# Mutating a minibinder against the ClpS adaptor

The target was the ATP-dependent Clp protease adaptor ClpS from Saprospiraceae.

Target sequence: MSTFSFSSYESEEVLLDETTTIDQQELIVYNDDHNTFEWVINCFVDVLRHTQEQAEQLSYMIHFTGKASVKIGSYIMLKPFKEALTDKGLSVVIS

Starting binder sequence: QSGFKMSPEEPRRMAERMLRRLVANFRTSEVPIETYLRILRAVARKFPDLRRFAEEAAEELRELLRRQ

Structure prediction before any mutation:
Amino acid sequence: MSTFSFSSYESEEVLLDETTTIDQQELIVYNDDHNTFEWVINCFVDVLRHTQEQAEQLSYMIHFTGKASVKIGSYIMLKPFKEALTDKGLSVVIS
Amino acid sequence: QSGFKMSPEEPRRMAERMLRRLVANFRTSEVPIETYLRILRAVARKFPDLRRFAEEAAEELRELLRRQ
């Protein structure tokens, strides 16, 4: 590999691109057929600290469109939220 | 494939409640405006009697965007 010269060069471009992209990444939750609305809403309140009304809105949005972004931010900020929601049984990705 | 279980209300009422709160929720939201506009279009298509309501909400969102 053009290891450290190209790797460093590519890493700097990747870091700049990731930094730009990371500030606008989305935590996306998908619909499923095994969680209740109540459970999903409570997860959004407990993990993401949304109000009850915001959490209800997001669950309805997922219901109608199959998925919704529930939070945006850097990968580093979103990763613990993704892991916590996944542990609670939700289908979650960072995009 | 039906999605989340134990719906708290029937789908048309869910859509209407969502519309009533949508603009207020957007103001404090971390969700992109384009996501809200897509949902408004989907609701208007699925529930024609809510079309005017959805169109009014979409215009209000666009007005907020113009203020930047």

Nothing was measured experimentally; all structures and binding effects were computed.

## Trial 1

The Arg17→Gln + Phe47→Glu mutant was predicted to bind far less avidly than the starting sequence, which remained the working design. Binder Arg17, in helix 1, had only grazed target Glu56 and Tyr60, while loop residue Phe47 had packed against target Phe64. A carboxylate is a poor partner for an aromatic face, which may have contributed, but the mutant could not be placed reliably on the target.

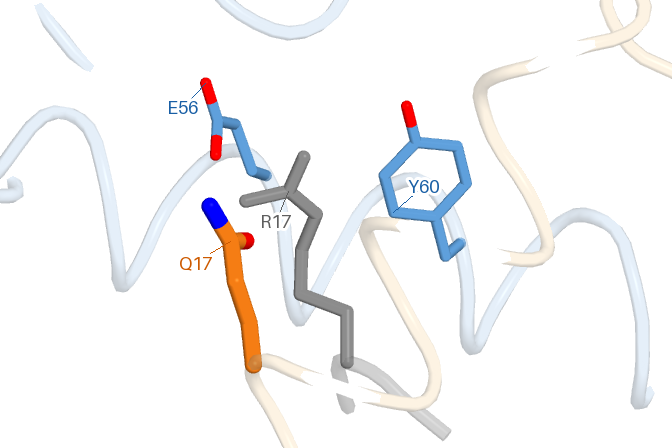
Arg17→Gln near target Glu56 and Tyr60, with the old side chain gray, the new one orange and target residues blue. Each close-up shows one of several predicted models, with close polar atoms joined by dashes; a bond that most other predictions lack is treated as absent in the text.

## Trial 2

Phe4→Tyr + Met18→Leu + Glu30→Arg + Phe47→Gln yielded a binder expected to grip far less firmly than the working design, and was discarded. Binder Phe4, in the N-terminal loop, had nestled among target Asn31, Asp32, Phe37, Val40 and Ile62. Met18 had lain against target Tyr60, Met61 and Phe64, Glu30 against Ile72, and Phe47 against Phe64. Several largely hydrophobic contacts were thus altered together, and no dependable pose emerged to show which mattered.

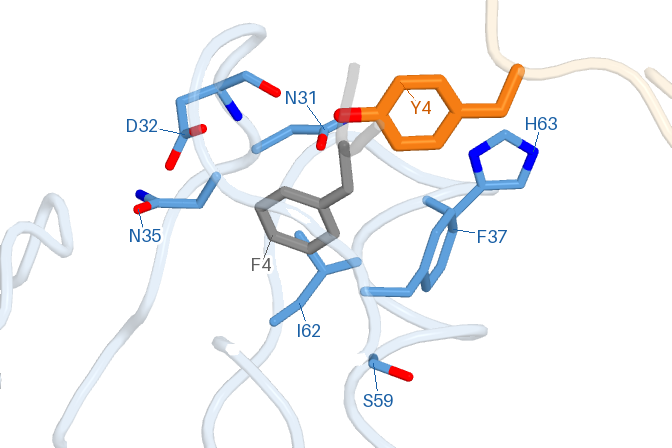
Phe4→Tyr, superposed on the earlier pose, with target Asn31, Asp32, Phe37 and Ile62.

## Trial 3

Leu22→Val + Glu30→Ile was predicted to leave the binder less able to bind, and was dropped. Binder position 22, in helix 1, skimmed target Gln57 with either side chain, while loop position 30 moved from target Ile72 to Lys71. Elsewhere, binder Pro8 and Met14 lost contact with target Tyr60 and His63, respectively. That lost packing may have outweighed the relief of separating binder Glu9 from the similarly charged target Glu56.

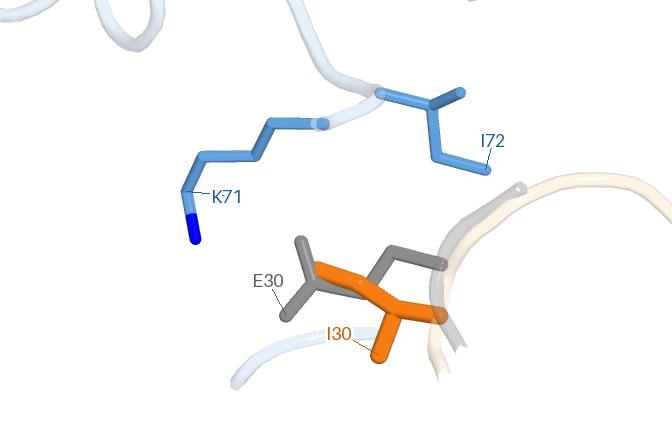
Glu30→Ile with target Lys71 and Ile72.

## Trial 4

Phe4→Tyr + Ala15→Ser + Pro32→Ala + Ile39→Ser, applied to the working design, yielded a far looser predicted binder and was not kept. Besides altering Phe4, it changed binder Ala15, which had touched target Phe64; Pro32, against target Glu26; and Ile39 in helix 2, against target Met61 and Thr65. Adding hydroxyls to nonpolar contacts plausibly made them costlier to bury, although the new geometry was uncertain.

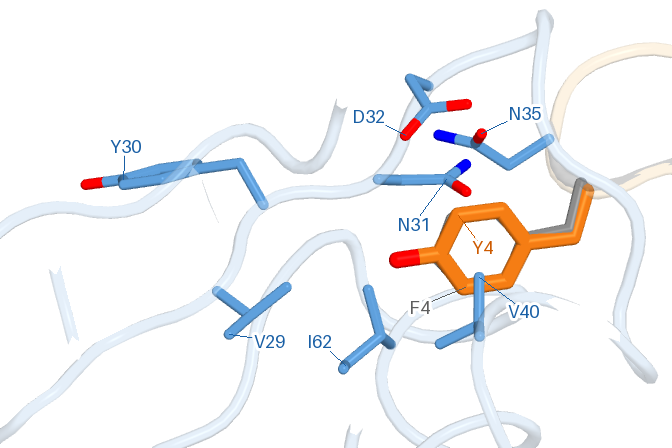
Phe4→Tyr with target residues including Asn31, Asp32, Val40 and Ile62.

## Trial 5

Ser2→Arg + Gly3→Met + Lys5→Leu was computed to give a much worse binder and was set aside. In the binder's N-terminal loop, Ser2 and Gly3 had made only marginal contacts. Lys5 had rested against target Asp33, His34 and Thr36, its backbone hydrogen bonded to those of Asn35 and Phe37. No trustworthy pose remained, perhaps because the loop lost both a flexible glycine and a positive charge beside an acidic residue.

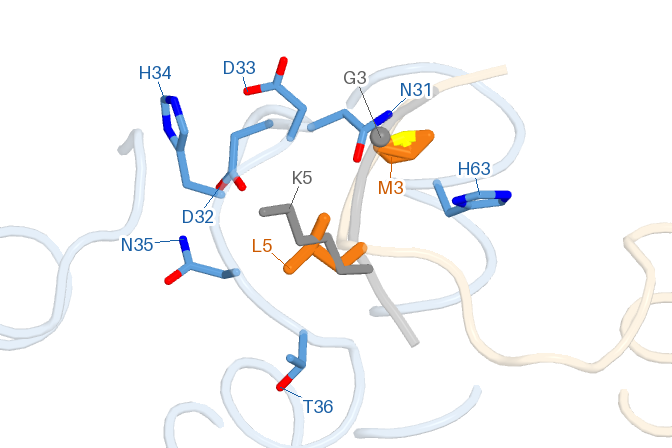
Lys5→Leu and Gly3→Met with target Asn31 through Thr36 and His63.

## Trial 6

The Phe4→Met + Met6→Leu + Arg17→Ile + Met18→Tyr form was modelled as gripping far less tightly and was rejected. Binder Met6 had contacted target Thr36, and Arg17 had been peripheral. The other mutations removed a ring from the site around target Val40 and added one beside target Tyr60, Met61 and Phe64. A shape mismatch was possible, but the complex was too uncertain to confirm it.

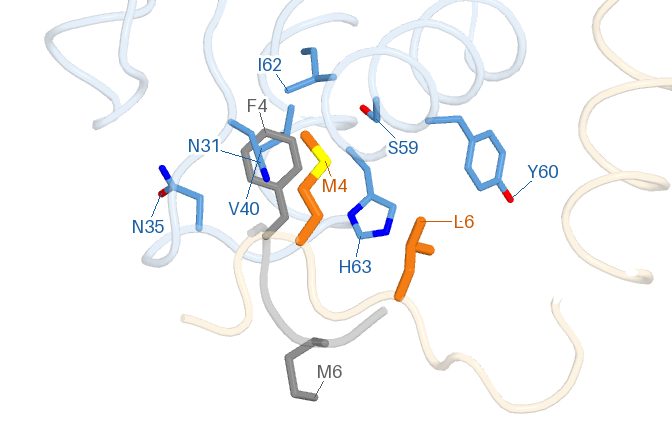
Phe4→Met and Met6→Leu with target residues including Asn31, Val40 and Ile62.

## Trial 7

The Lys5→Met + Met18→Lys mutant was expected to bind far less avidly, so the working design stood. It removed the binder's positive charge near target Asp33 and introduced one where Met18 had met target Tyr60, Met61 and Phe64. Burying lysine there would probably be costly, though no reliable pose was available to check this.

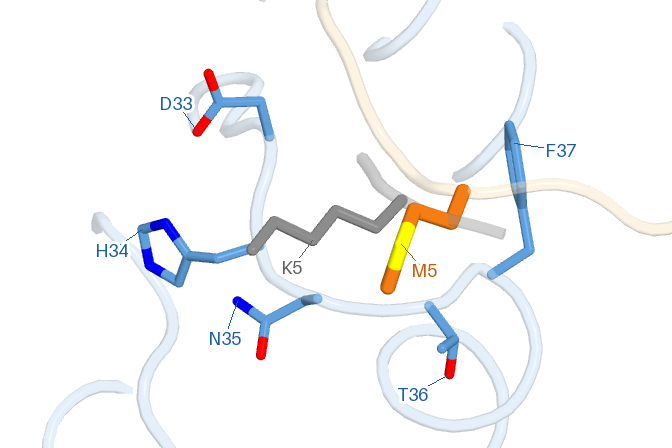
Lys5→Met with target Asp33 through Phe37.

## Trial 8

Glu30→Pro + Tyr36→His yielded a binder predicted to grip more firmly, which became the working design. Binder Glu30 had touched target Ile72, and Tyr36, in helix 2, target Met61; neither replacement held a consistent contact. Target Gln57 now packed against binder Arg21 instead of Asn25, and binder Met14 left target His63. These contacts did not explain the gain, although proline may have stiffened the loop between the helices.

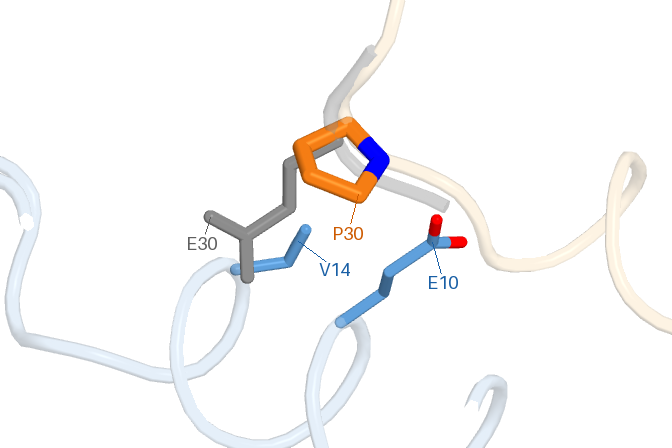
Glu30→Pro with target Glu10 and Val14, the earlier binder superposed on the new pose.

## Trial 9

Phe4→Met + Arg21→His was predicted to leave the binder far less able to bind, and was discarded. Binder Arg21, in helix 1, had formed salt bridges with target Glu53 and Glu56, which a shorter, mostly neutral histidine would be unlikely to preserve. Because the Phe4 ring was also removed and the pose was unresolved, neither mutation could be singled out.

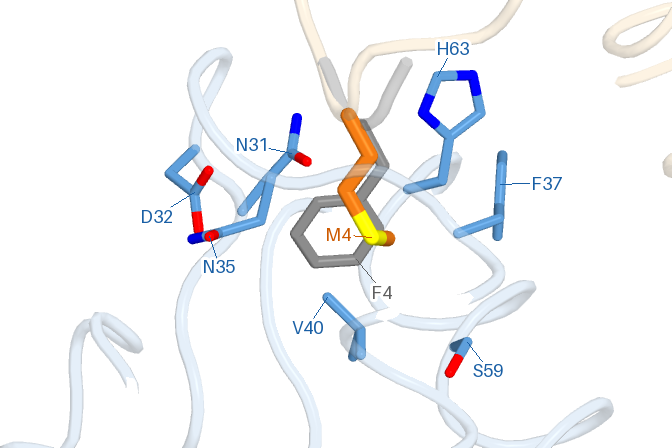
Phe4→Met with target residues including Asn31, Asp32, Phe37 and Val40.

## Trial 10

Applying Lys5→Pro + Met14→Gln + Arg21→Val + Asn25→Arg gave a far looser computed binder, which was dropped. Proline removed the backbone NH at binder position 5, which had paired with the target backbone. Glutamine added polarity where Met14 had met target Phe37, Tyr60 and Phe64, and valine could not reproduce the Arg21 salt bridges. Binder Asn25 had lacked a stable contact. Any of these changes might explain why no credible pose was found.

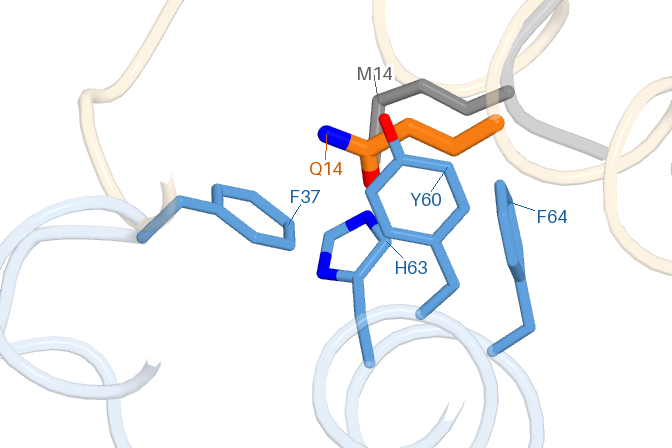
Met14→Gln, superposed on the earlier pose, with target Phe37, Tyr60, His63 and Phe64.

## Trial 11

For Phe4→Met + Pro8→Gly + Arg21→Lys, the prediction was a much worse binder, and the working design was retained. Binder Pro8 had sat against target Phe37 and Tyr60, so glycine presumably gave up packing and loosened the loop. Lysine preserved the charge at position 21, while position 4 again lost its ring. The new contacts could not be assigned.

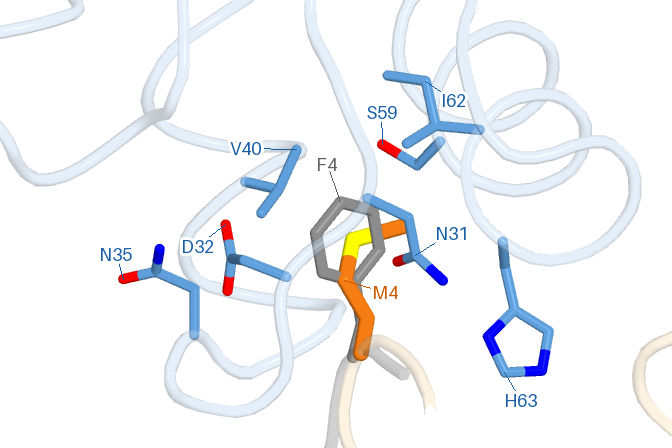
Phe4→Met with target residues including Asp32, Val40, Ile62 and His63.

## Trial 12

The Arg38→Glu + Val43→Ile form was predicted to grip more tightly and was carried forward. Neither position, both in binder helix 2, touched the target consistently before or after. However, binder Met14 regained target His63, Arg17 packed against target Tyr60, and Asn25 hydrogen bonded to target Glu53. The benefit therefore seemed indirect, perhaps arising from how the binder's helices settled together.

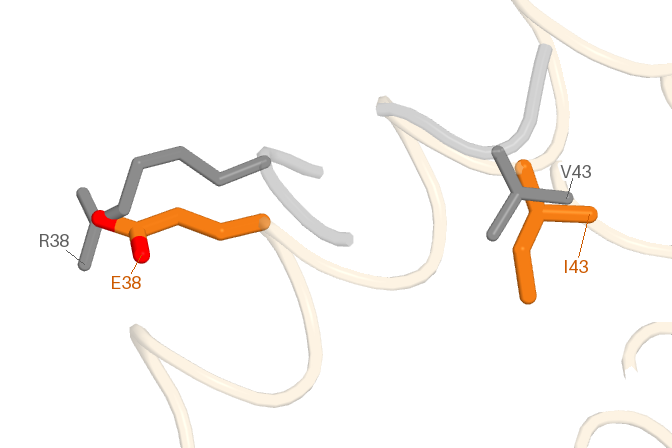
Val43→Ile and Arg38→Glu, with no target residue near enough to draw.

## Trial 13

The Leu22→Val + Asn25→Leu + Leu64→Ala mutant was expected to bind more avidly and became the working design. Binder position 25 traded its hydrogen bond to target Glu53 for packing against Glu53, Gln54 and Gln57, plus a backbone hydrogen bond to Gln54. Binder Arg21 lost its salt bridge to target Glu53 but gained a hydrogen bond to Gln57.

Binder Val22 only brushed target Gln57, and position 64, in helix 3, still had no stable contact. Leu25, which could cover the aliphatic portions of its polar neighbours, was a plausible contributor but was not tested alone.

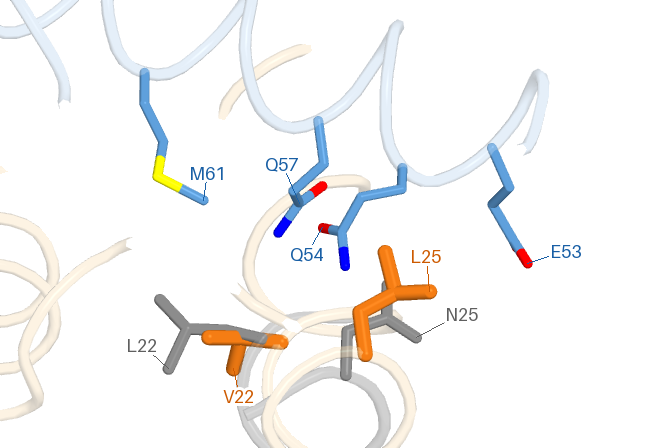
Asn25→Leu and Leu22→Val with target Glu53, Gln54, Gln57 and Met61.

## Trial 14

Ser7→Pro + Met18→Ile + Val31→Asn + Ile39→Met yielded a binder modelled as gripping more firmly, and all four mutations were adopted. Binder position 7 lost contact with target Phe37, while position 18 kept target Gln57 and Tyr60 and exchanged Met61 for Glu56. Binder Asn31 retained valine's contact with target Met61 and added a hydrogen bond to the backbone of Ser69. Binder position 39 shifted from target Met61 and Thr65 to Gln57, Tyr60 and Met61.

Binder Glu9 also moved away from the like charge of target Glu56, while losing its hydrogen bond to Tyr60. Reduced repulsion, the new amide and methionine's longer reach may each have helped.

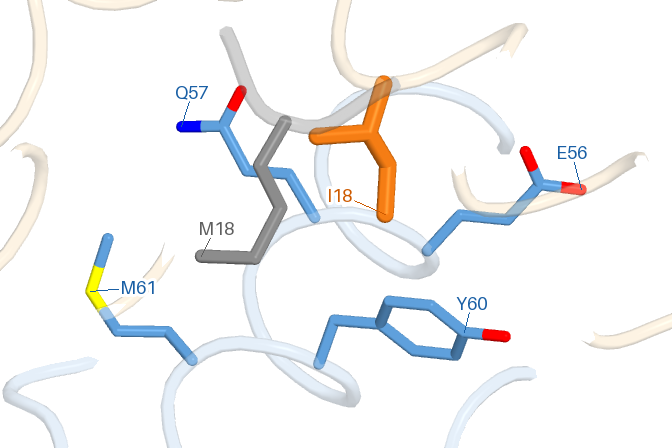
Met18→Ile with target Glu56, Gln57, Tyr60 and Met61.

## Trial 15

Phe4→Arg + Arg21→Val was predicted to leave the binder about as able to bind as before, and was not adopted. The pose shifted: binder Arg4 touched only target Thr36, and Lys5 lost its backbone bonds to target Asn35 and Phe37. Binder Val21 still contacted target Glu53, without the salt bridge. The contacts did not explain why these losses were tolerated.

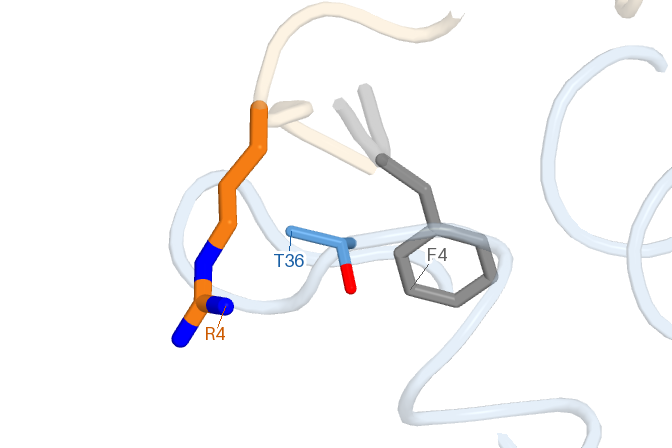
Phe4→Arg with target Thr36, the earlier binder superposed on the new pose.

## Trial 16

Ser2→Pro + Ala15→Gly gave predicted binding roughly equivalent to that of the working design, which was kept. Before and after, binder position 2 only grazed target Asn31 and His63, and position 15 target Tyr60, so both were probably peripheral. Elsewhere, binder Met14 moved from target Ile41 to Phe37, Arg21 gained a salt bridge with target Glu56, and Pro30 reached target Val70.

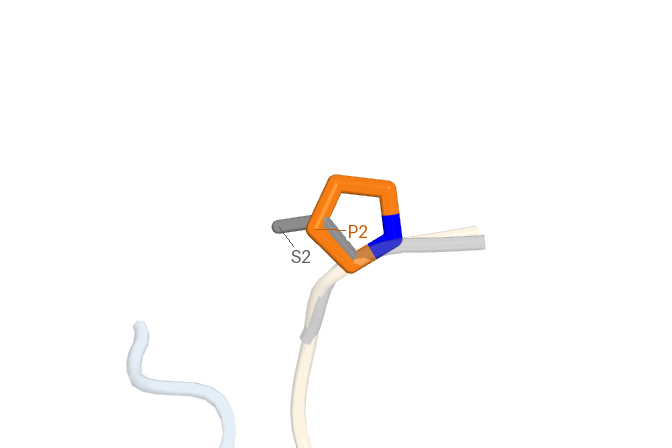
Ser2→Pro, with no target residue near enough to draw.

## Final design and target preferences

The best design came from trial 14, included the mutations of trials 8, 12 and 13, and was predicted to bind far better than the start.

Final binder sequence: QSGFKMPPEEPRRMAERILRRVVALFRTSPNPIETHLEMLRAIARKFPDLRRFAEEAAEELREALRRQ

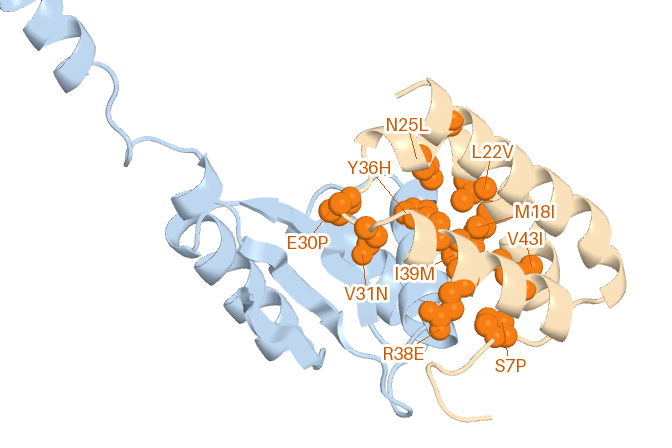
The final complex, with the target pale blue, the binder pale orange and side chains that differ from the start as orange spheres.

The predictions favored hydrophobic side chains along the target helix spanning Glu53 to Thr65. Binder Met14, Ile18, Met39 and Ile43 surrounded target Tyr60, and Leu25 covered target Glu53, Gln54 and Gln57. Positive charges complemented this packing, with binder Arg17 and Arg21 pairing with target Glu56 and Glu53, respectively. In the loop between the helices, binder Pro30 met target Ser69 and Ile72, and the polar binder Asn31 bonded to the target backbone.

Near the binder's N terminus, Phe4 lay against target Phe37, Val40 and Ile62, and Lys5 supplied backbone pairing. Neither Phe4 nor Arg21 appeared indispensable, since replacing both in the final design was about neutral.

The predictions disfavored combinations that put Tyr or Met at binder position 4, replaced Lys5 or Phe47, or made positions 14, 18 or 39 polar. Because mutations always came in groups, these cautions applied to the combinations tested rather than to any single substitution.